Biochemist: What are the target and the starting design?

Structural biologist: The target is a glutathione S-transferase from Cucujiformia, a group of beetles, and the binder is a 91-residue minibinder. All structures and effects on binding here are computed, not measured.

Biochemist: The target's sequence is: MKVKLYGTIISPPTRAVLMCAKALGVDLQLINIDLVASEQISEEFMKINPCHTIPVLEDCDGFIVSDSHAINGYLVDKYGKNDLLFPKDPKVRATINHRLHFDSSVFFVKGVNIVKPLVFGGGVQPDELETKLEVLKEVFVVVERMLEQSKSLYIAGNEFSIADFSFASTITQWNIFVPYADFPKIKSYIERIQKLPFYEANKEGLSECTTLIASFLRR

The starting binder is: DDLEAEIDELIRLLRRLNIDPELVRILARQARRSRNRRRVVKRLIRLMKRFLRSGDPDISRRRLQRIIARMLFRRFFYNDDGDDEDLELLE

Backbone model:
């Protein structure tokens, strides 16, 4: 019986979970959310996802957890052959958790604050867009500093962790707004991750989501 | 098979409406992946035929492209369901 993931590859957090599952060798069944939801389907998802977010994981035993950052921690702890992606050492784990919370509350959300009004709010005025782009760019400066000051290969240290699935999906998606090639440490970091086999799970959805966002920028 | 024939019909209708080829490709791929894909495709075909019957193809095309893009993005922001009259046409 497979572990189920409710989401879509268009969603960067869904891709972060897909990369993690591939790295762990976990056989996930992606259940794509219907484009046209019926009333029953909406109520079904409200029962398993009171926060109304994607992705949502449903384990074989009926355990349910939402938020890609929590999902990936669970996948490592439950299905990992070892703890290398989410070590038990308190200092390492605290650093990884900091990066996960930073992605959730600061990094990913700043790009969402551009996409929402652009797609659903009828557009964004040029001066408002410039301000939002500067806010997101400031986060890229912070991420560059994280990599520079730690001199680490990855975002939470010299070993790859679940934080890197989140940052790879977020950085590559927000590249449409803030080119990461302008940030030497971020560029090298993404190039390292792009060579890893599980990165394949990010590519199709990244391309599709970027195309969709771009269609609203040319309006 | 029956699903692919219905997707081909959807693609033909989208092309008649001059929908951006990139959006057509993305929508077709995502419709194949949808949980209730036969129902989704049938509803999309019905919507496309409704727009083909309208008297203003430019307004219909712009509205349809907005509906398609918002529908694909709705699941990006699942908990942001506000009132959207364009998406209500699919109900």
């Amino acid at each position: 019986m497979k572990v189920k993931l409710y989401g879509t590859i268009i969603s960067p957090p869904t891709r972060a979970v897909l990369m993690c599952a591939k790295a762990l060798g976990v056989d996930l069944q992606l259940i794509n959310i219907d484009l046209v939801a019926s009333e029953q389907i909406s109520e079904e998802f409200m029962k398993i996802n009171p926060c109304h977010t994607i992705p949502v994981l449903e384990d074989c035993d009926g355990f349910i957890v939402s938020d890609s950052h929590a999902i990936n921690g669970y996948l490592v702890d439950k299905y990992g052959k070892n703890d290398l992606l989410f070590p038990k050492d308190p200092k390492v784990r605290a650093t990884i958790n900091h990066r996960l919370h930073f992605d959730s509350s600061v990094f990913f959300v700043k790009g969402v604050n551009i996409v929402k009004p652009l797609v659903f709010g009828g557009g964004v005025q040029p001066d408002e867009l410039e301000t939002k782009l500067e806010v997101l760019k400031e986060v890229f400066v912070v991420v560059e500093r994280m990599l520079e000051q730690s001199k680490s290969l990855y975002i939470a240290g010299n070993e790859f962790s679940i934080a890197d699935f989140s940052f790879a999906s977020t950085i590559t998606q927000w590249n449409i707004f803030v080119p990461y090639a302008d940030f030497p440490k971020i560029k090298s970091y993404i190039e390292r991750i792009q060579k890893l086999p599980f990165y394949e799970a990010n590519k199709e959805g990244l391309s599709e989501c970027t195309t969709l966002i771009a269609s609203f920028l040319r309006r | 098979d029956d699903l692919e024939a219905e997707i081909d019909e959807l693609i033909r209708l989208l092309r008649r409406l001059n929908i951006d080829p990139e959006l057509v490709r993305i929508l077709a791929r995502q419709a194949r992946r949808s949980r209730n894909r036969r129902r989704v495709v049938k509803r999309l075909i019905r919507l496309m035929k409704r727009f083909l019957r309208s008297g203003d193809p430019d307004i219909s095309r712009r509205r349809l492209q907005r509906i398609i893009a918002r529908m694909l993005f709705r699941r990006f922001f699942y908990n942001d369901d506000g009132d959207d009259e364009d998406l209500e046409l699919l109900e």

How does it sit?

Structural biologist: The binder's second helix lies along target Glu208, Thr211 and Leu212, and the following loop meets target Asn32 and Asp34. Its fourth helix sets Leu72, Phe73, Phe76 and Phe77 against a largely nonpolar target surface including Ile10, Leu35, Val115 and Phe120.

Biochemist: What happens with Arg33→Lys, Arg35→Glu and Glu91→Asp in the binder?

Structural biologist: Predicted binding is weaker, so the start remains the working design. The variant has no reliable pose. Arg33 and Arg35 originally form salt bridges with target Glu204 and Glu44, respectively. Reversing the charge at 35 could bring repulsion, though the changes aren't separated.

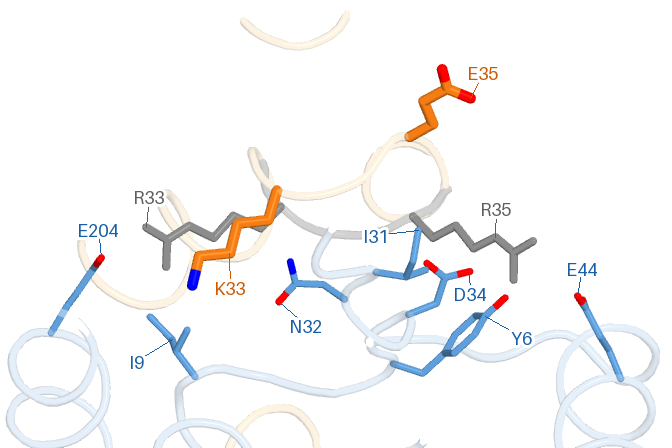
Arg35→Glu and Arg33→Lys, overlaid on the earlier pose near target Asn32, Glu44 and Glu204, with old side chains gray, new ones orange and target residues blue. Here and below, any dashes link polar atoms that lie close in one sampled model; the text counts only contacts that most of the models share.

Biochemist: And Arg33→Leu with Leu72→Trp?

Structural biologist: The pair is computed to be unfavorable, and is dropped. Its placement is uncertain. Leucine cannot keep Arg33's salt bridge, and tryptophan may be too bulky where Leu72 fits against target Ile10, Leu35 and Leu212.

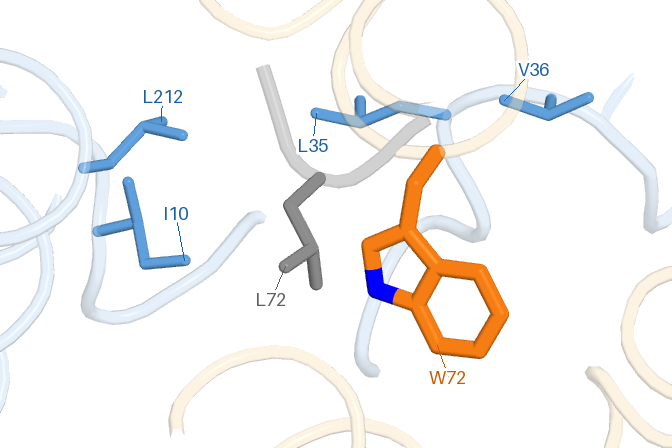
Leu72→Trp with target Ile10, Leu35 and Leu212.

Biochemist: How about Ser34→Gln and Asn79→Asp?

Structural biologist: Predicted binding is stronger, and this becomes the working design. Ser34 hydrogen-bonds to target Asp34, whereas the longer glutamine reaches the backbone of target Ile33 and Leu35. Position 79 trades a hydrogen bond to target Cys51's backbone for a salt bridge with target Lys116. Either could help, and binder Arg75 also gains a hydrogen bond to target His52's backbone.

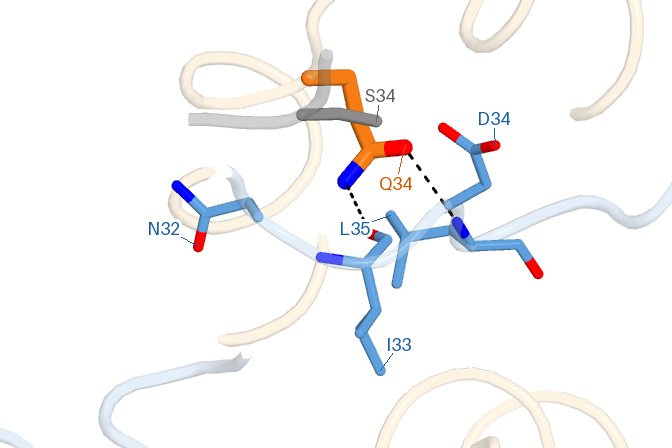
Ser34→Gln with target Ile33, Asp34 and Leu35.

Biochemist: What of Ile26→Ser, Leu27→Tyr and Asp79→Asn?

Structural biologist: That design is far less likely to bind, by the model, and none of it is kept. No dependable pose emerges. Serine probably gives up Ile26's packing on target Glu208 and Thr211, while asparagine lacks the charge to pair with target Lys116. Leu27 only grazes target Leu35, so tyrosine's part is unclear.

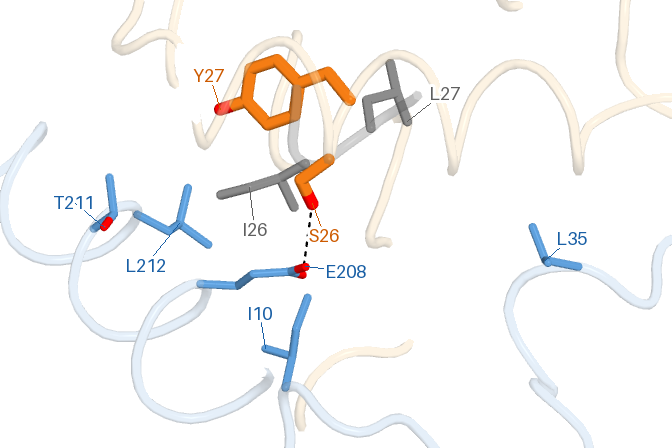
Ile26→Ser and Leu27→Tyr with target Leu35, Glu208 and Thr211.

Biochemist: Suppose we take Ala31→Leu, Ala69→Leu and Arg74→Gln.

Structural biologist: We get a poorer predicted binder, so the working design stands. Leu31, like alanine, hardly reaches the target, and Leu69 adds target Leu212 to its contact with Phe216. Gln74 loses arginine's packing on target Ile33 and Ala37, and binder Arg75 leaves target His52. Those losses may outweigh the added nonpolar contact.

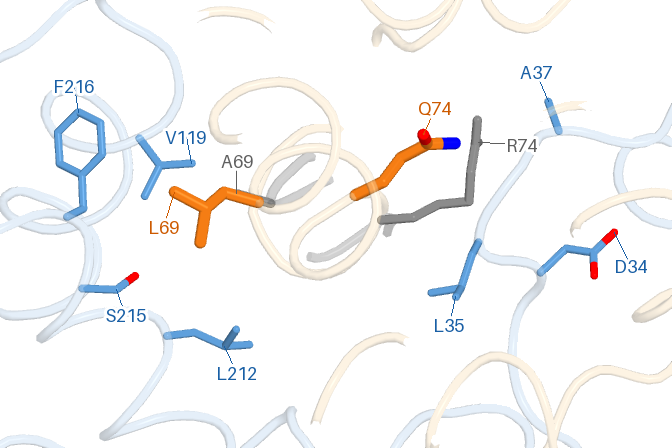
Arg74→Gln and Ala69→Leu with target Ala37, Leu212 and Phe216.

Biochemist: What do Val40→Ala and Arg70→Trp do?

Structural biologist: Predicted binding is much weaker, and both are discarded. The model cannot place this variant with confidence. Val40 rests on target Leu35, which alanine may be too short to reach. Arg70 packs on target Phe120 and hydrogen-bonds to its backbone, a combination a rigid tryptophan might not reproduce.

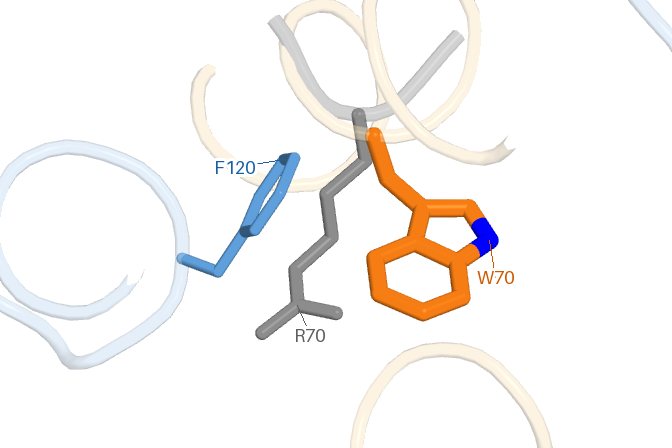
Arg70→Trp with target Phe120.

Biochemist: And Phe73→Val with Asp80→Trp?

Structural biologist: These are computed to be strongly unfavorable, and neither stays. Phe73 spans target Val119, Phe120, Cys209 and Leu212, but valine only brushes that patch, suggesting it needs a large side chain. Trp80 also loses aspartate's contact with target Phe120.

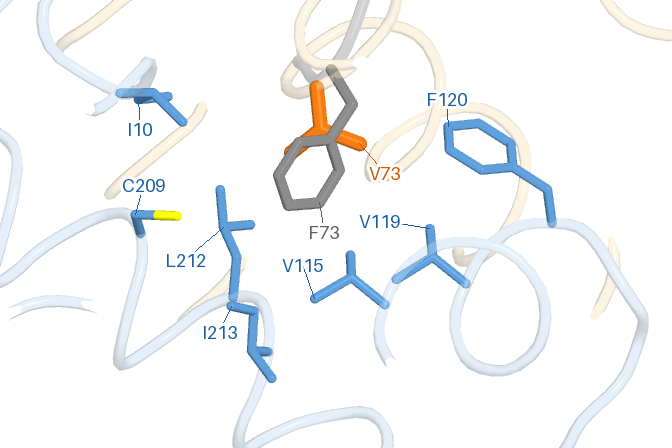
Phe73→Val with target Val119, Phe120, Cys209 and Leu212.

Biochemist: How do Arg75→Val and Asp81→Glu fare?

Structural biologist: The design is less likely to bind, by the model, and is set aside. Valine keeps contact with target Ile33 and Ile54, but loses arginine's reach to Phe45, His52 and Thr53, including the hydrogen bond to His52's backbone. That may be the cost in this setting, since neither acid at 81 touches the target consistently.

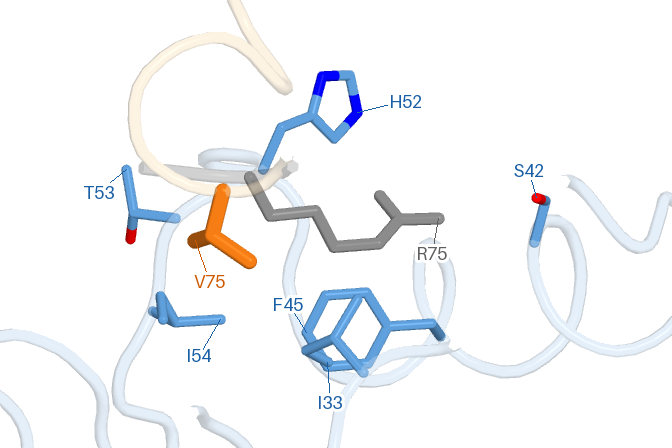
Arg75→Val with target Ile33, Phe45, His52 and Ile54.

Biochemist: What about Phe76→Tyr and Asp81→Asn?

Structural biologist: Predicted binding is weaker, so we keep the working design. Phe76 touches target Thr8, Ile10, Ser11 and Ile54. Tyrosine leaves Thr8 and Ile10 for Pro13 and Phe108, and binder Arg75 loses its bond to target His52. Perhaps the hydroxyl is awkward to accommodate. Position 81 still has no lasting contact.

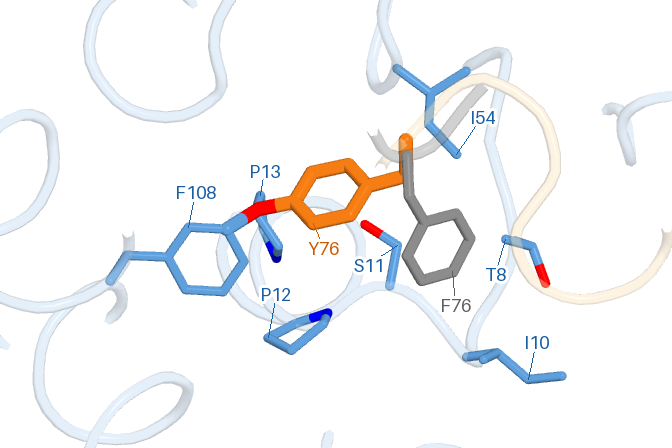
Phe76→Tyr with target Thr8, Ile10, Pro13 and Phe108.

Biochemist: And Arg35→Gln with Phe76→Ile?

Structural biologist: This is a better predicted binder, and it takes over as the working design. Arg35 has no steady partner by now, while glutamine packs on target Ile31. Ile76 touches the same target residues as phenylalanine, so an aromatic ring seems unnecessary there. Binder Asp20 also gains a salt bridge with target Arg219. Neither change can be credited alone.

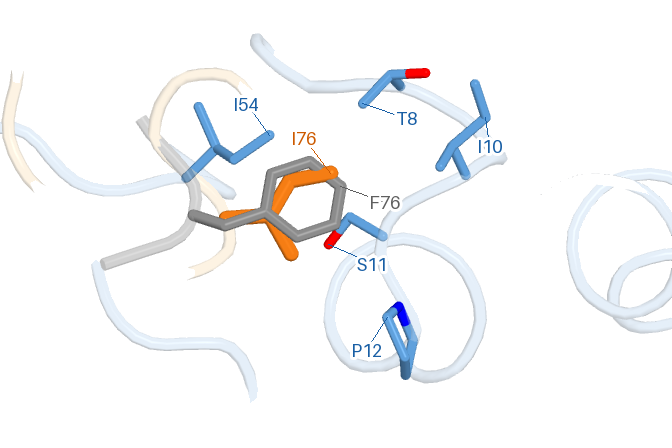
Phe76→Ile with target Thr8, Ile10, Ser11 and Ile54.

Biochemist: What comes of Glu22→Asp and Leu44→Tyr?

Structural biologist: The result is a far poorer predicted binder, and is not kept. Either acid at 22 packs on target Thr211. Tyr44 loses leucine's packing on target Val36, and binder Gln34 loses its hydrogen bond to target Leu35's backbone. The larger ring may fit badly beside that target loop.

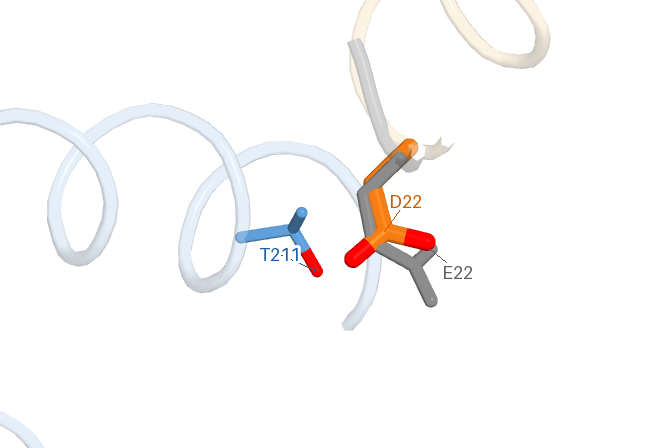
Glu22→Asp with target Thr211.

Biochemist: And Glu22→Asp with Asp81→Glu?

Structural biologist: Predicted binding is essentially unchanged, as is the working design. Asp22 still meets target Thr211, and Glu81 finds no steady partner. Aspartate at 22 thus seems tolerated, which points toward Tyr44 as the previous design's problem.

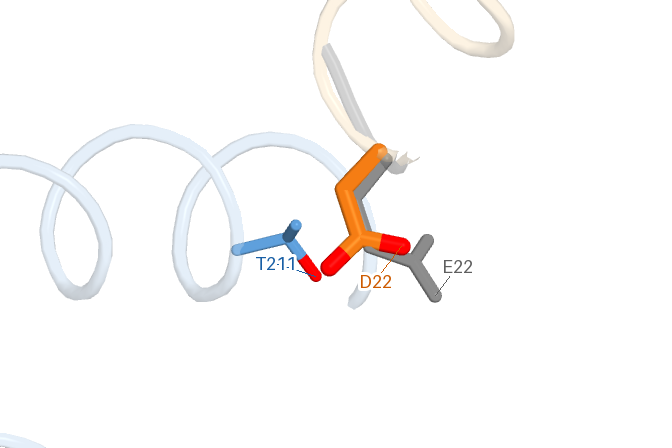
Glu22→Asp beside target Thr211.

Biochemist: What about Leu27→Asp and Arg61→Lys?

Structural biologist: They are computed to be highly unfavorable, and are left behind. No trustworthy pose results. Leu27 barely reaches target Leu35, and lysine keeps the positive charge that Arg61 holds near target Arg219, so the contacts explain little. Aspartate at 27 might disturb the binder's own fold.

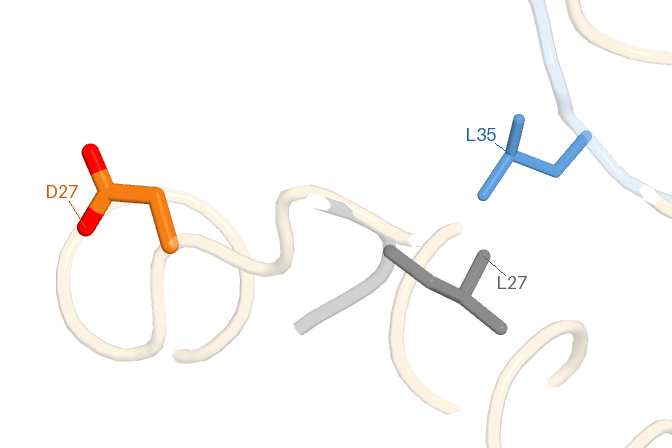
Leu27→Asp, overlaid on the earlier pose near target Leu35.

Biochemist: How about Glu22→Asp, Phe73→Tyr and Arg75→Val together?

Structural biologist: This design is more likely to bind, by the model, and becomes the working design. Asp22 keeps target Thr211 and adds a salt bridge with target Arg218. Tyr73 retains target Val119 and Phe120 but moves from Cys209 and Leu212 toward Val115 and Lys116, where its hydroxyl may find more polar surroundings. Val75 exchanges arginine's hydrogen bonds to target Ser42 and His52 for nonpolar packing on Ile33 and Leu35. Val75 also appears in an earlier, poorer predicted binder, so its worth may depend on neighbors such as Tyr73 and Ile76.

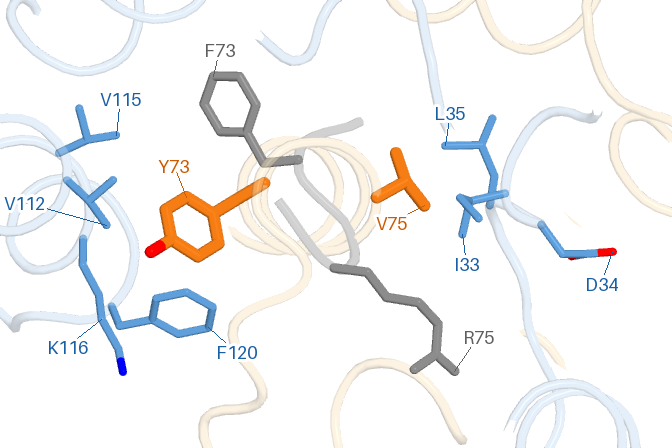
Phe73→Tyr and Arg75→Val with target Ile33, Leu35, Val115, Lys116 and Phe120.

Biochemist: What do Asn36→His and Gln65→Glu give?

Structural biologist: Weaker predicted binding, so neither is adopted. His36 touches target Ile41, where asparagine has no steady contact, but binder Leu44 loses target Val36. Position 65 has no regular partner either way. The contacts offer no clear explanation.

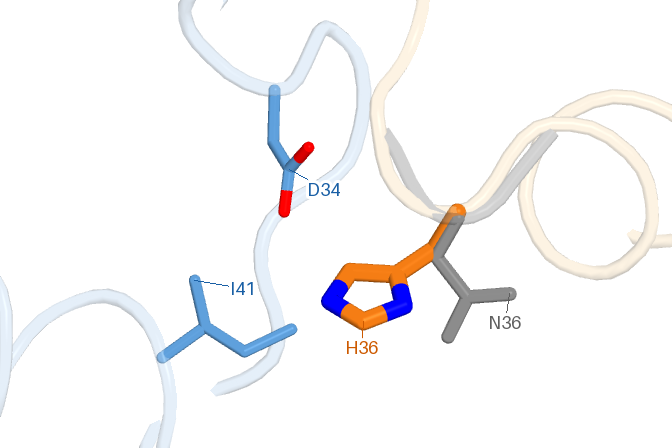
Asn36→His with target Asp34 and Ile41.

Biochemist: And Gln30→Met, Gln65→Glu and Leu72→Met?

Structural biologist: It is about equally likely to bind, by the model, and the working design stays. Met30 gives up glutamine's hydrogen bonds to target Thr8 and Asn32 but keeps the packing on Ile10 and Leu35, which may matter more. Met72, like leucine, rests on target Leu212, and Glu65 again makes no steady contact.

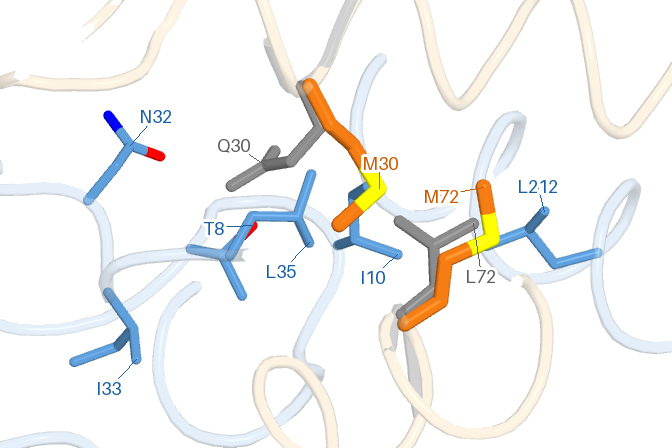
Gln30→Met and Leu72→Met with target Thr8, Ile10, Asn32, Leu35 and Leu212.

Biochemist: Which design is best overall?

Structural biologist: The working design, a far better predicted binder than the start, with a confidently modelled interface. It carries Glu22→Asp, Ser34→Gln, Arg35→Gln, Phe73→Tyr, Arg75→Val, Phe76→Ile and Asn79→Asp.

Its sequence is: DDLEAEIDELIRLLRRLNIDPDLVRILARQARRQQNRRRVVKRLIRLMKRFLRSGDPDISRRRLQRIIARMLYRVIFYDDDGDDEDLELLE

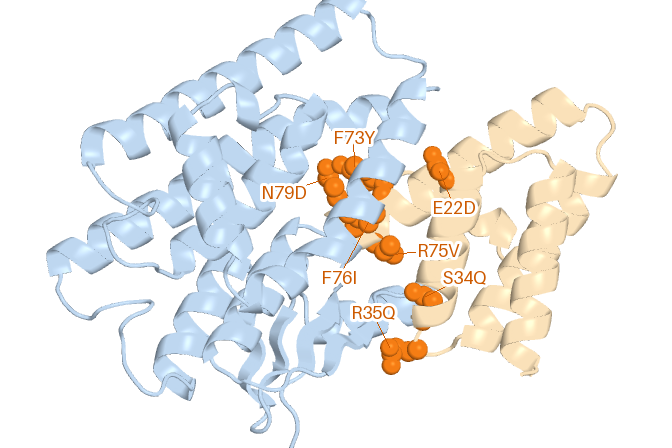
The final complex, target pale blue and binder pale orange, with side chains that differ from the start as orange spheres.

Biochemist: So what does this target want from a binder?

Structural biologist: The predictions favor a largely nonpolar fourth helix, with large aromatics at 73 and 77 against target Val115 and its neighbors, isoleucine at 76 on target Ile10 and Ser11, and leucine or methionine at 72 on target Leu212. Valine suits 75 in that company. Binder Ile26 covers target Thr211 and Leu212, while Val40 and Leu44 hold target Val36.

Around this packing, they favor glutamine at 34 for the backbone of target Ile33 and Leu35, and complementary charges: binder Asp20 and Asp22 with target Arg218, binder Asp79 with target Lys116, and binder Arg29 and Arg33 with target Glu208.

They argue against shrinking binder positions 26, 40 or 73, putting bulky rings at 44, 70 or 72, using tyrosine at 76, or replacing Leu27 or Arg33. Each warning comes from changes made in combination, so each remains an inference.